A lone tryptophan, set in a loop beside a run of strands, marked one end of the site on the lipid/polyisoprenoid-binding YceI-like domain-containing protein from Acidobacteria bacterium RIFCSPLOWO2_12_FULL_66_21. The starting design was an 86-residue minibinder. All structures and binding effects here were computed rather than measured, and could be mistaken.

Target sequence: MEAMKPVARCTIALAVMLTLTAPAVAQKYQGVAVKSGRAAFKFAGKDLAFNHVEGGLQQVEGFTLATLVFRPDLKGKWNTHLNLVLMYQAPGKVDLEAAFTMSGLSMFSDGDVSRFTKGKSKCTITLTRATPTEVEGTADCPLLHDIGGEVRPPLTNLTFSATTK

Starting binder: MTPEELQEALDSDEGRGKRKLEETDDQILYRAATIRHNEETDTYTLTVYFVLSDLDGKVTNFFILAIITHKNEEVIKDIADIMLDN

Modelled complex:
Amino acid sequence: MEAMKPVARCTIALAVMLTLTAPAVAQKYQGVAVKSGRAAFKFAGKDLAFNHVEGGLQQVEGFTLATLVFRPDLKGKWNTHLNLVLMYQAPGKVDLEAAFTMSGLSMFSDGDVSRFTKGKSKCTITLTRATPTEVEGTADCPLLHDIGGEVRPPLTNLTFSATTK
Amino acid sequence: MTPEELQEALDSDEGRGKRKLEETDDQILYRAATIRHNEETDTYTLTVYFVLSDLDGKVTNFFILAIITHKNEEVIKDIADIMLDN
């Protein structure tokens, strides 16, 4: 896919600007909690499966925003979790670089964060199901960074799913 | 909530940063967030906004992108970092 021109890559941004420049109306927030989901991936040389998910899917100005926290168990310490934020309208590749996208990925493990940093990290997230109620996809992130910009272990072979049904 | 109330919240210790997205001749559009701790439930609520302001930084309009409540503060901060691209 060829790179979109900056204006075209900001379709969500244009919709937001049009909404914000119109007379204010009461916003109706509609988020729905996920009921189940799973993430399986390779990180730091290990194959991991996080079978518990928290978070929700919400509809915002013609797109869905999924906020997902995957955990290995429900009662363990919060020292290990995988976060996904996904902004989408349809299946396909997630835009991780545009300024208006808030999509991203972060693995927290034993006090260390490994995350996608715009302009530095390398990560591809592809959605194979992307609806208002369900999201599924894959990802490969061969280059991740911590908050200070230091290189962290890659996160690869990710498959994930979450549903509100 | 009014633009004035949001501006007060973003300027307080609940504010969790701002990410400028666009600037025109007379307006700034940015993404911003607040995190509020509810002492009764011991939970944290992250709210993320698109915010429109004048060039002096006065909020003139906004809409809410997400409201996420979680009991673990580190999870909430990590999600905020992703969404604000910090």

The binder's strands lay against a nonpolar target surface that included Val16, Met17, Leu20, Phe100 and Met102. Its second helix ran across the target from Trp78 and His81 to Val85 and Ser106. This design served as the first lead.

According to the prediction, L21I, I68V and V75F together made the binder far worse at holding the target. Binder Leu21 had rested on target Ala99 and Phe100, Ile68 on Thr67, and Val75 among Val69, Trp78 and His81. Phenylalanine may have crowded that last spot, but the variant could not be placed reliably.

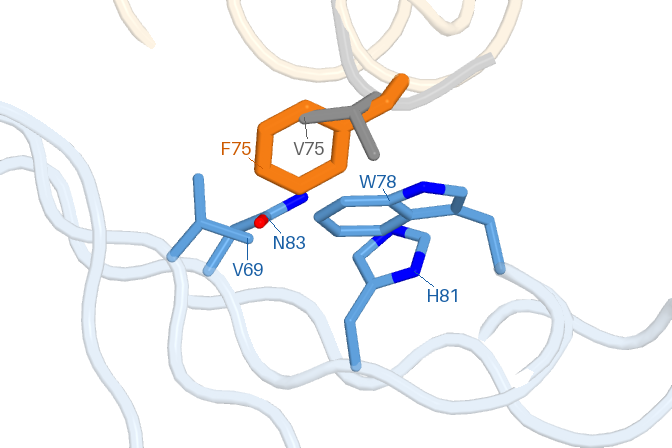
V75F overlaid on the earlier pose near Val69, Trp78 and His81, with the old side chain gray, the new orange and target residues blue. Dashes in these pictures mark polar contacts in a single prediction; the text goes by what most predictions agree on, which may be fewer bonds.

F63K probably left the binder gripping more tightly, as modelled, and this variant became the current lead. On the binder's fourth strand, Phe63 had leaned on target Val60 and Glu61. Lysine touched target Leu20 and formed a salt bridge with Glu61, suggesting that a positive charge suited this acidic neighbor better than a ring.

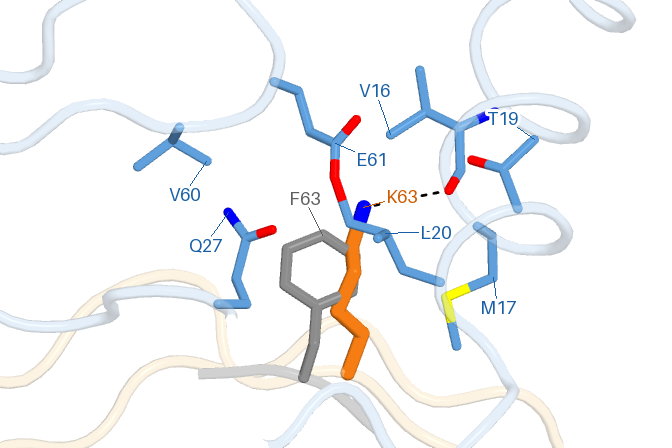
F63K beside target Leu20, Val60 and Glu61.

The next change was E22D with F50N, and the predicted hold was neither tighter nor looser, so the lead stood. Binder position 22 let go of target Cys10, and position 50 of Met17 and Phe100. A new hydrogen bond from binder Arg19 to the target Ala99 backbone may have partly compensated, though Arg31 lost its own bond there.

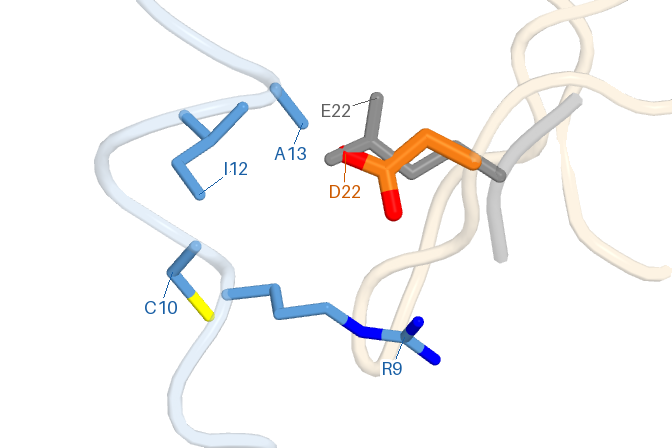
E22D near target Arg9 and Cys10.

Once K63E was introduced, binding was expected to fall far below that of the current lead. The salt bridge to target Glu61 gave way to two negative charges close together. Repulsion was a likely cause, consistent with lysine's earlier advantage.

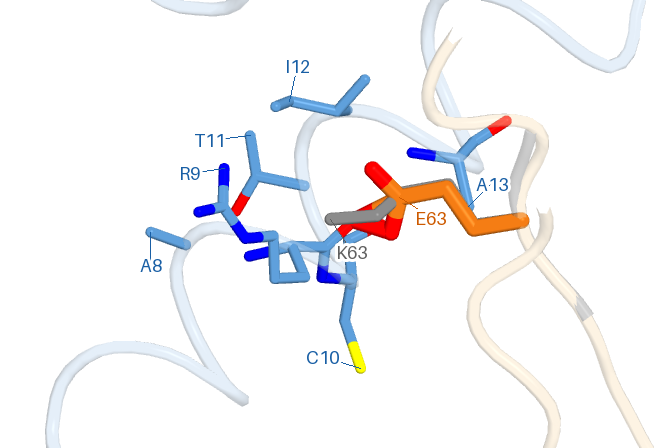
K63E, with the old binder overlaid on the new pose and target Ala8 through Ala13 drawn.

F50L, K63F and I79V left the computed hold far looser than the current lead's. No dependable complex emerged. The binder gave up its charge partner for target Glu61 and the ring against Met17 and Phe100, while shortening a helix residue that had only grazed the target. These effects could not be separated.

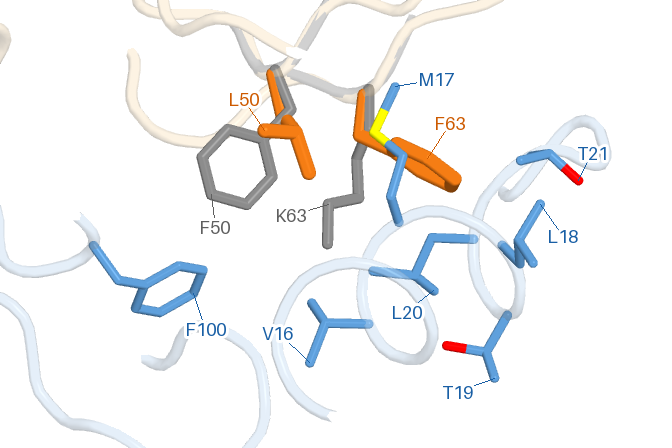
K63F and F50L overlaid on the earlier pose near target Met17, Leu20 and Phe100.

By the prediction, K71L, I82A and D85E made the binder worse at holding on. Binder Leu71 still met target Trp78 and Glu85 paired with Arg115, but Ala82 lost isoleucine's packing against Val85 and Gly104 through Ser106. The binder also shifted, and its Lys63 salt bridge disappeared.

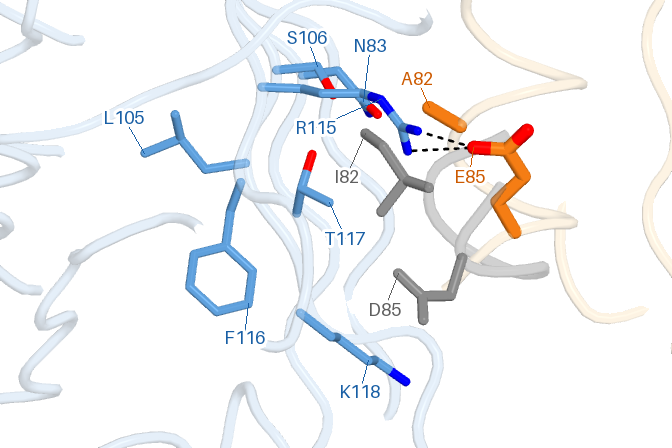
I82A and D85E near target Leu105, Ser106, Arg115 and Lys118.

L21A, I64V and I79S probably weakened binding, going by the model. Shortening binder residues 21 and 64 removed contact with target Ala99 and most contact with Tyr29. Binder Ser79 gained a hydrogen bond to target Asn83, which apparently did not repay the lost packing.

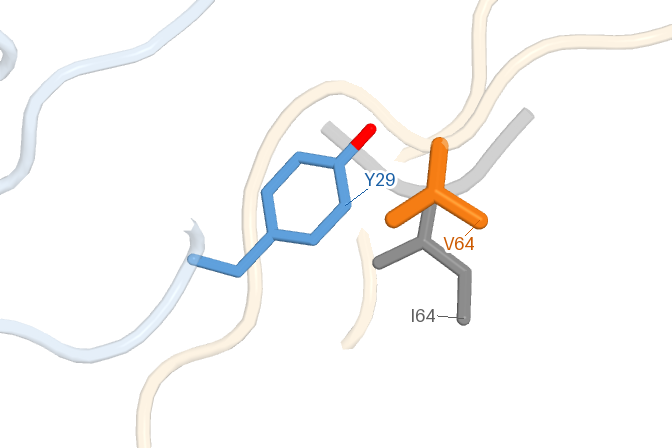
I64V beside target Tyr29.

For V51A, K63Q and M83K, the predicted effect was a much looser hold, with no trustworthy placement of the binder. Neutral glutamine could not form a salt bridge with target Glu61, and lysine put a charge where binder Met83 had met nonpolar target Val85 and Met102. Either might have hurt; binder Val51 had only brushed target Met17.

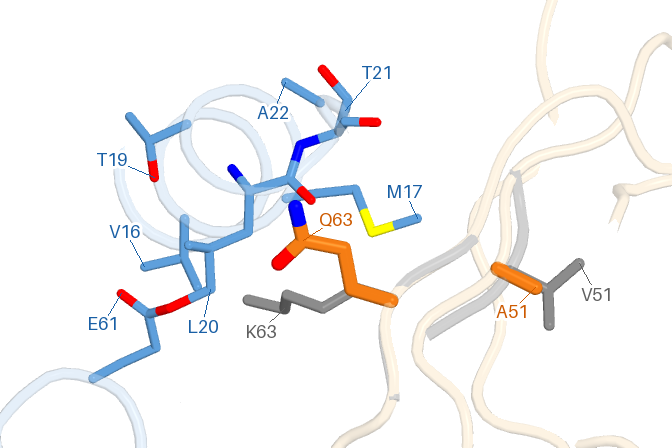
K63Q and V51A overlaid on the earlier pose near target Met17, Leu20 and Glu61.

With I82A alone, binding was expected to decrease relative to the current lead. Binder Ile82 had covered target Val85, Gly104, Leu105 and Ser106, whereas alanine made no lasting contact. This isolated the mutation's cost and suggested that the patch needed more nonpolar bulk than a methyl group offered.

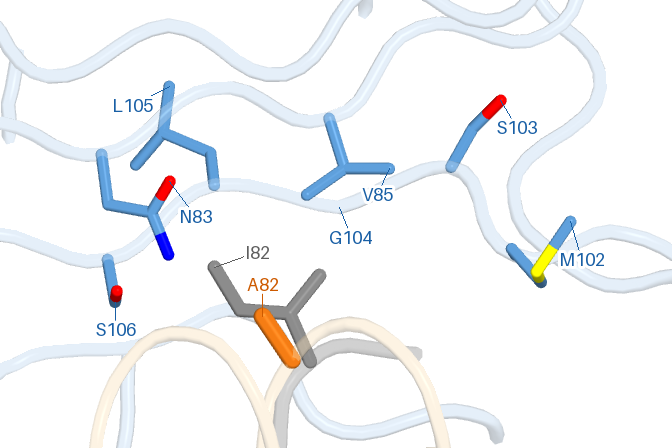
I82A facing target Val85, Gly104, Leu105 and Ser106.

L21A with K63V left the modelled hold looser than the current lead's. Binder Ala21 touched target Phe100 instead of Ala99, while Val63 settled against Thr19, Leu20 and Gln27 with no salt bridge to Glu61. Packing seemed a poor replacement for charge, although L21A could have shared the blame.

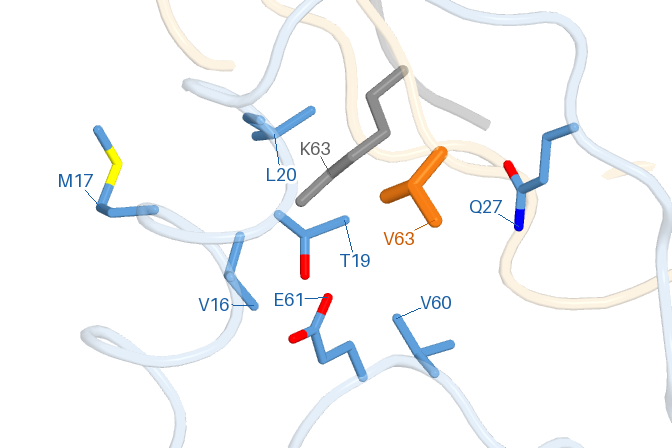
K63V among target Thr19, Leu20, Gln27 and Glu61.

According to the prediction, R31K, H70D and I79M made the binder better at holding the target, and all three entered the current lead. Binder Lys31 kept the hydrogen bond to the target Ala99 backbone and added one to Thr101. Binder Met79 packed against target Asn83, which isoleucine had scarcely reached.

At binder position 70, histidine's hydrogen bond to target Glu54 and contact with Trp78 were exchanged for a salt bridge to Arg71, although aspartate remained near the like charge of Glu54. No single mutation could be credited. The binder's Lys63 salt bridge vanished here, so it was evidently not essential in every setting.

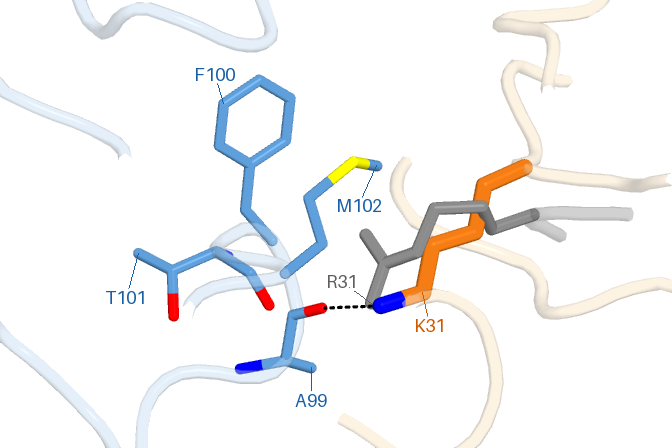
R31K beside target Ala99, Thr101 and Met102.

M79I with D85E probably left the binder attached less tightly, as computed. Binder Ile79 still met target Asn83, and neither acid at position 85 made steady contact. A backbone hydrogen bond from binder Val75 to Asn83 was lost, but another appeared elsewhere, so the contacts explained little.

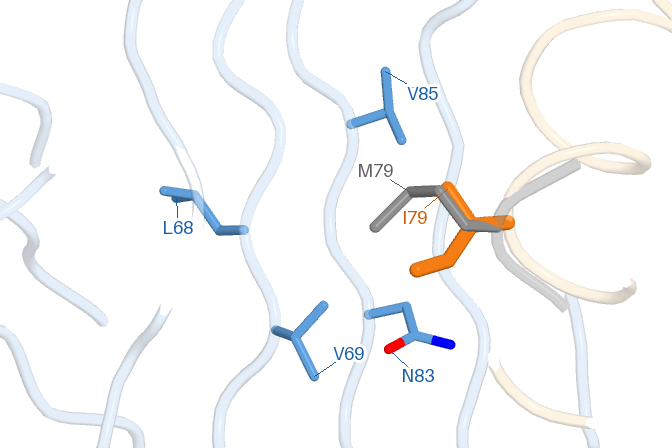
M79I near target Val69, Asn83 and Val85.

The change to I67N and E74M gave a tighter predicted hold, and this variant became the current lead. Binder Asn67 stayed on target Tyr29, while Met74 kept contact with Phe108 and lost His81. Methionine may have suited the aromatic ring better than glutamate did, but no new contact accounted for the gain, and neither mutation was tested alone.

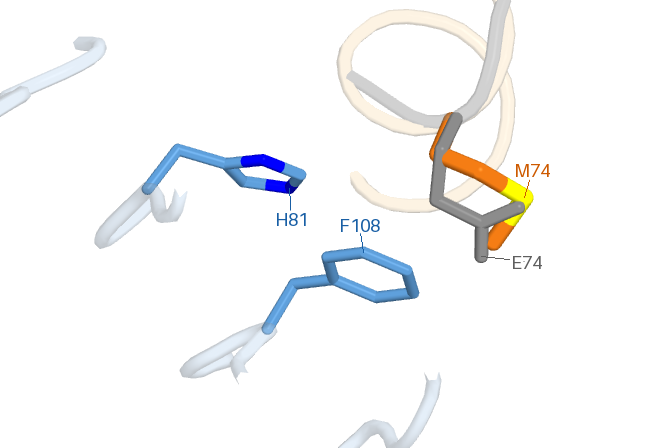
E74M beside target His81 and Phe108.

Once D70E and D78N were added, binding was expected to drop below that of the current lead. Binder Glu70 lost the salt bridge to target Arg71 yet stayed near Glu54, whereas Asn78 preserved the hydrogen bond to His81. The longer acid was the more visible suspect, apparently keeping the repulsion without the attraction.

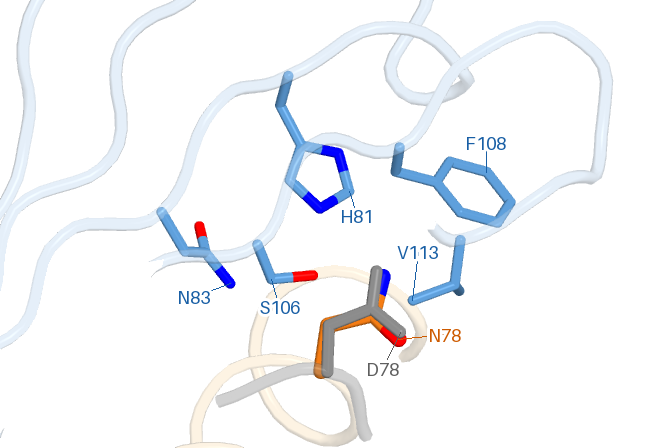
D78N near target His81, Asn83 and Phe108.

L65I and V75M left the predicted hold looser than the current lead's. Binder Ile65 kept target Val60 and Met102 and added a backbone hydrogen bond to Gln58. Binder Met75 kept valine's contacts and added packing on target Asn83. These local contacts did not explain the decline, though the binder's amino terminus lost its contacts with target Ala24 and Gln27.

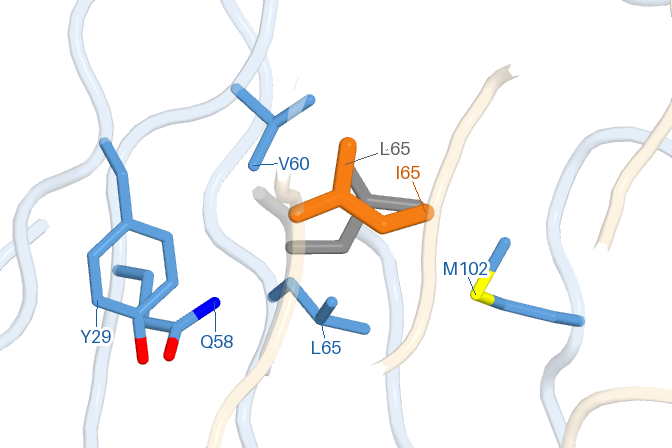
L65I among target Gln58, Val60 and Met102.

In the prediction, L65F made the binder worse at holding the target. The ring retained target Val60 and Met102 and also reached the target's own Phe63 and Leu65. However, binder Phe62 lost its backbone hydrogen bond to target Gln27, and binder Asp81 its salt bridge to Arg115. The extra bulk may have disturbed the wider fit.

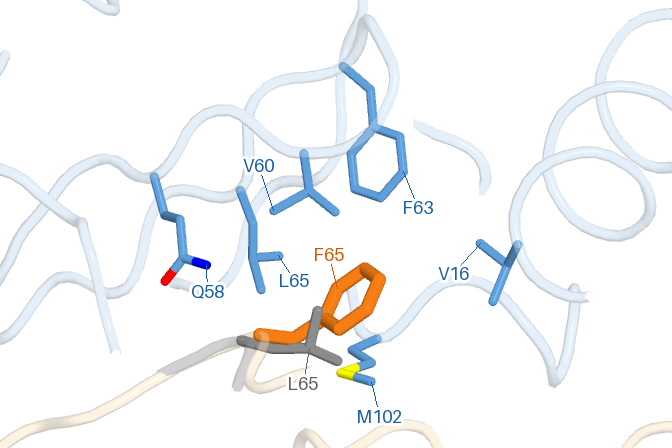
L65F among target Val60, Phe63, Leu65 and Met102.

E22Q, E23K and N67L probably loosened binding greatly, as modelled. Binder Glu22 had lain against target Ala13 and Leu14, Glu23 had skimmed Met17, and Asn67 had met Tyr29. The binder's first strand became more positive, but without a credible bound structure the cause remained unclear.

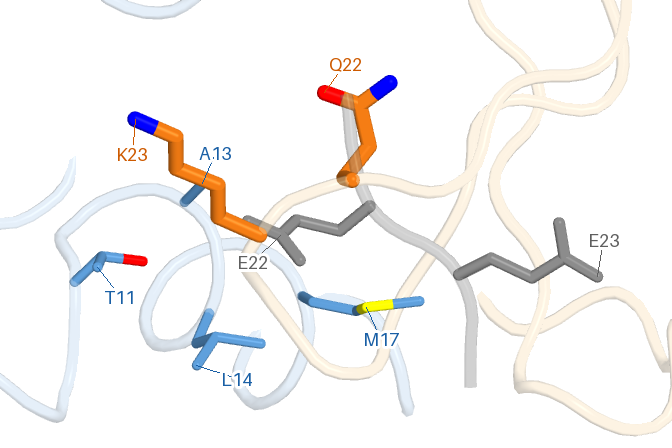
E22Q and E23K overlaid on the earlier pose near target Ala13, Leu14 and Met17.

The best design overall carried R31K, F63K, I67N, H70D, E74M and I79M. It was predicted to bind far better than the start, with a confidently modelled interface.

Final binder: MTPEELQEALDSDEGRGKRKLEETDDQILYKAATIRHNEETDTYTLTVYFVLSDLDGKVTNFKILANITDKNEMVIKDMADIMLDN

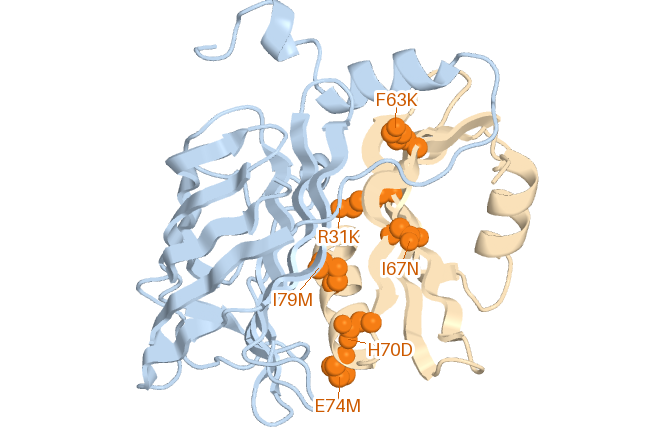
The final complex, with the target pale blue, the binder pale orange and side chains differing from the start as orange spheres.

The predictions favored nonpolar binder strands, with Leu21, Leu29, Phe50 and Leu52 covering the target around Val16, Met17, Leu20 and Phe100, although one variant tolerated losing Phe50. On the helix, they favored a substantial hydrophobe, Ile82, against target Val85 and Gly104 through Ser106, supported by Val75 and Met83. Lysine fared best at binder position 63, near target Glu61, and leucine at 65, against Val60 and Met102.

Other binder residues were favored only in groups: Lys31 at the target Ala99 backbone, with Asp70 at Arg71 and Met79 at Asn83; and Asn67 at Tyr29, with Met74 at Phe108. The predictions argued most clearly against an acid at binder position 63, alanine at 82 and phenylalanine at 65, and more tentatively against shrinking Leu21, enlarging Val75 or lengthening Asp70.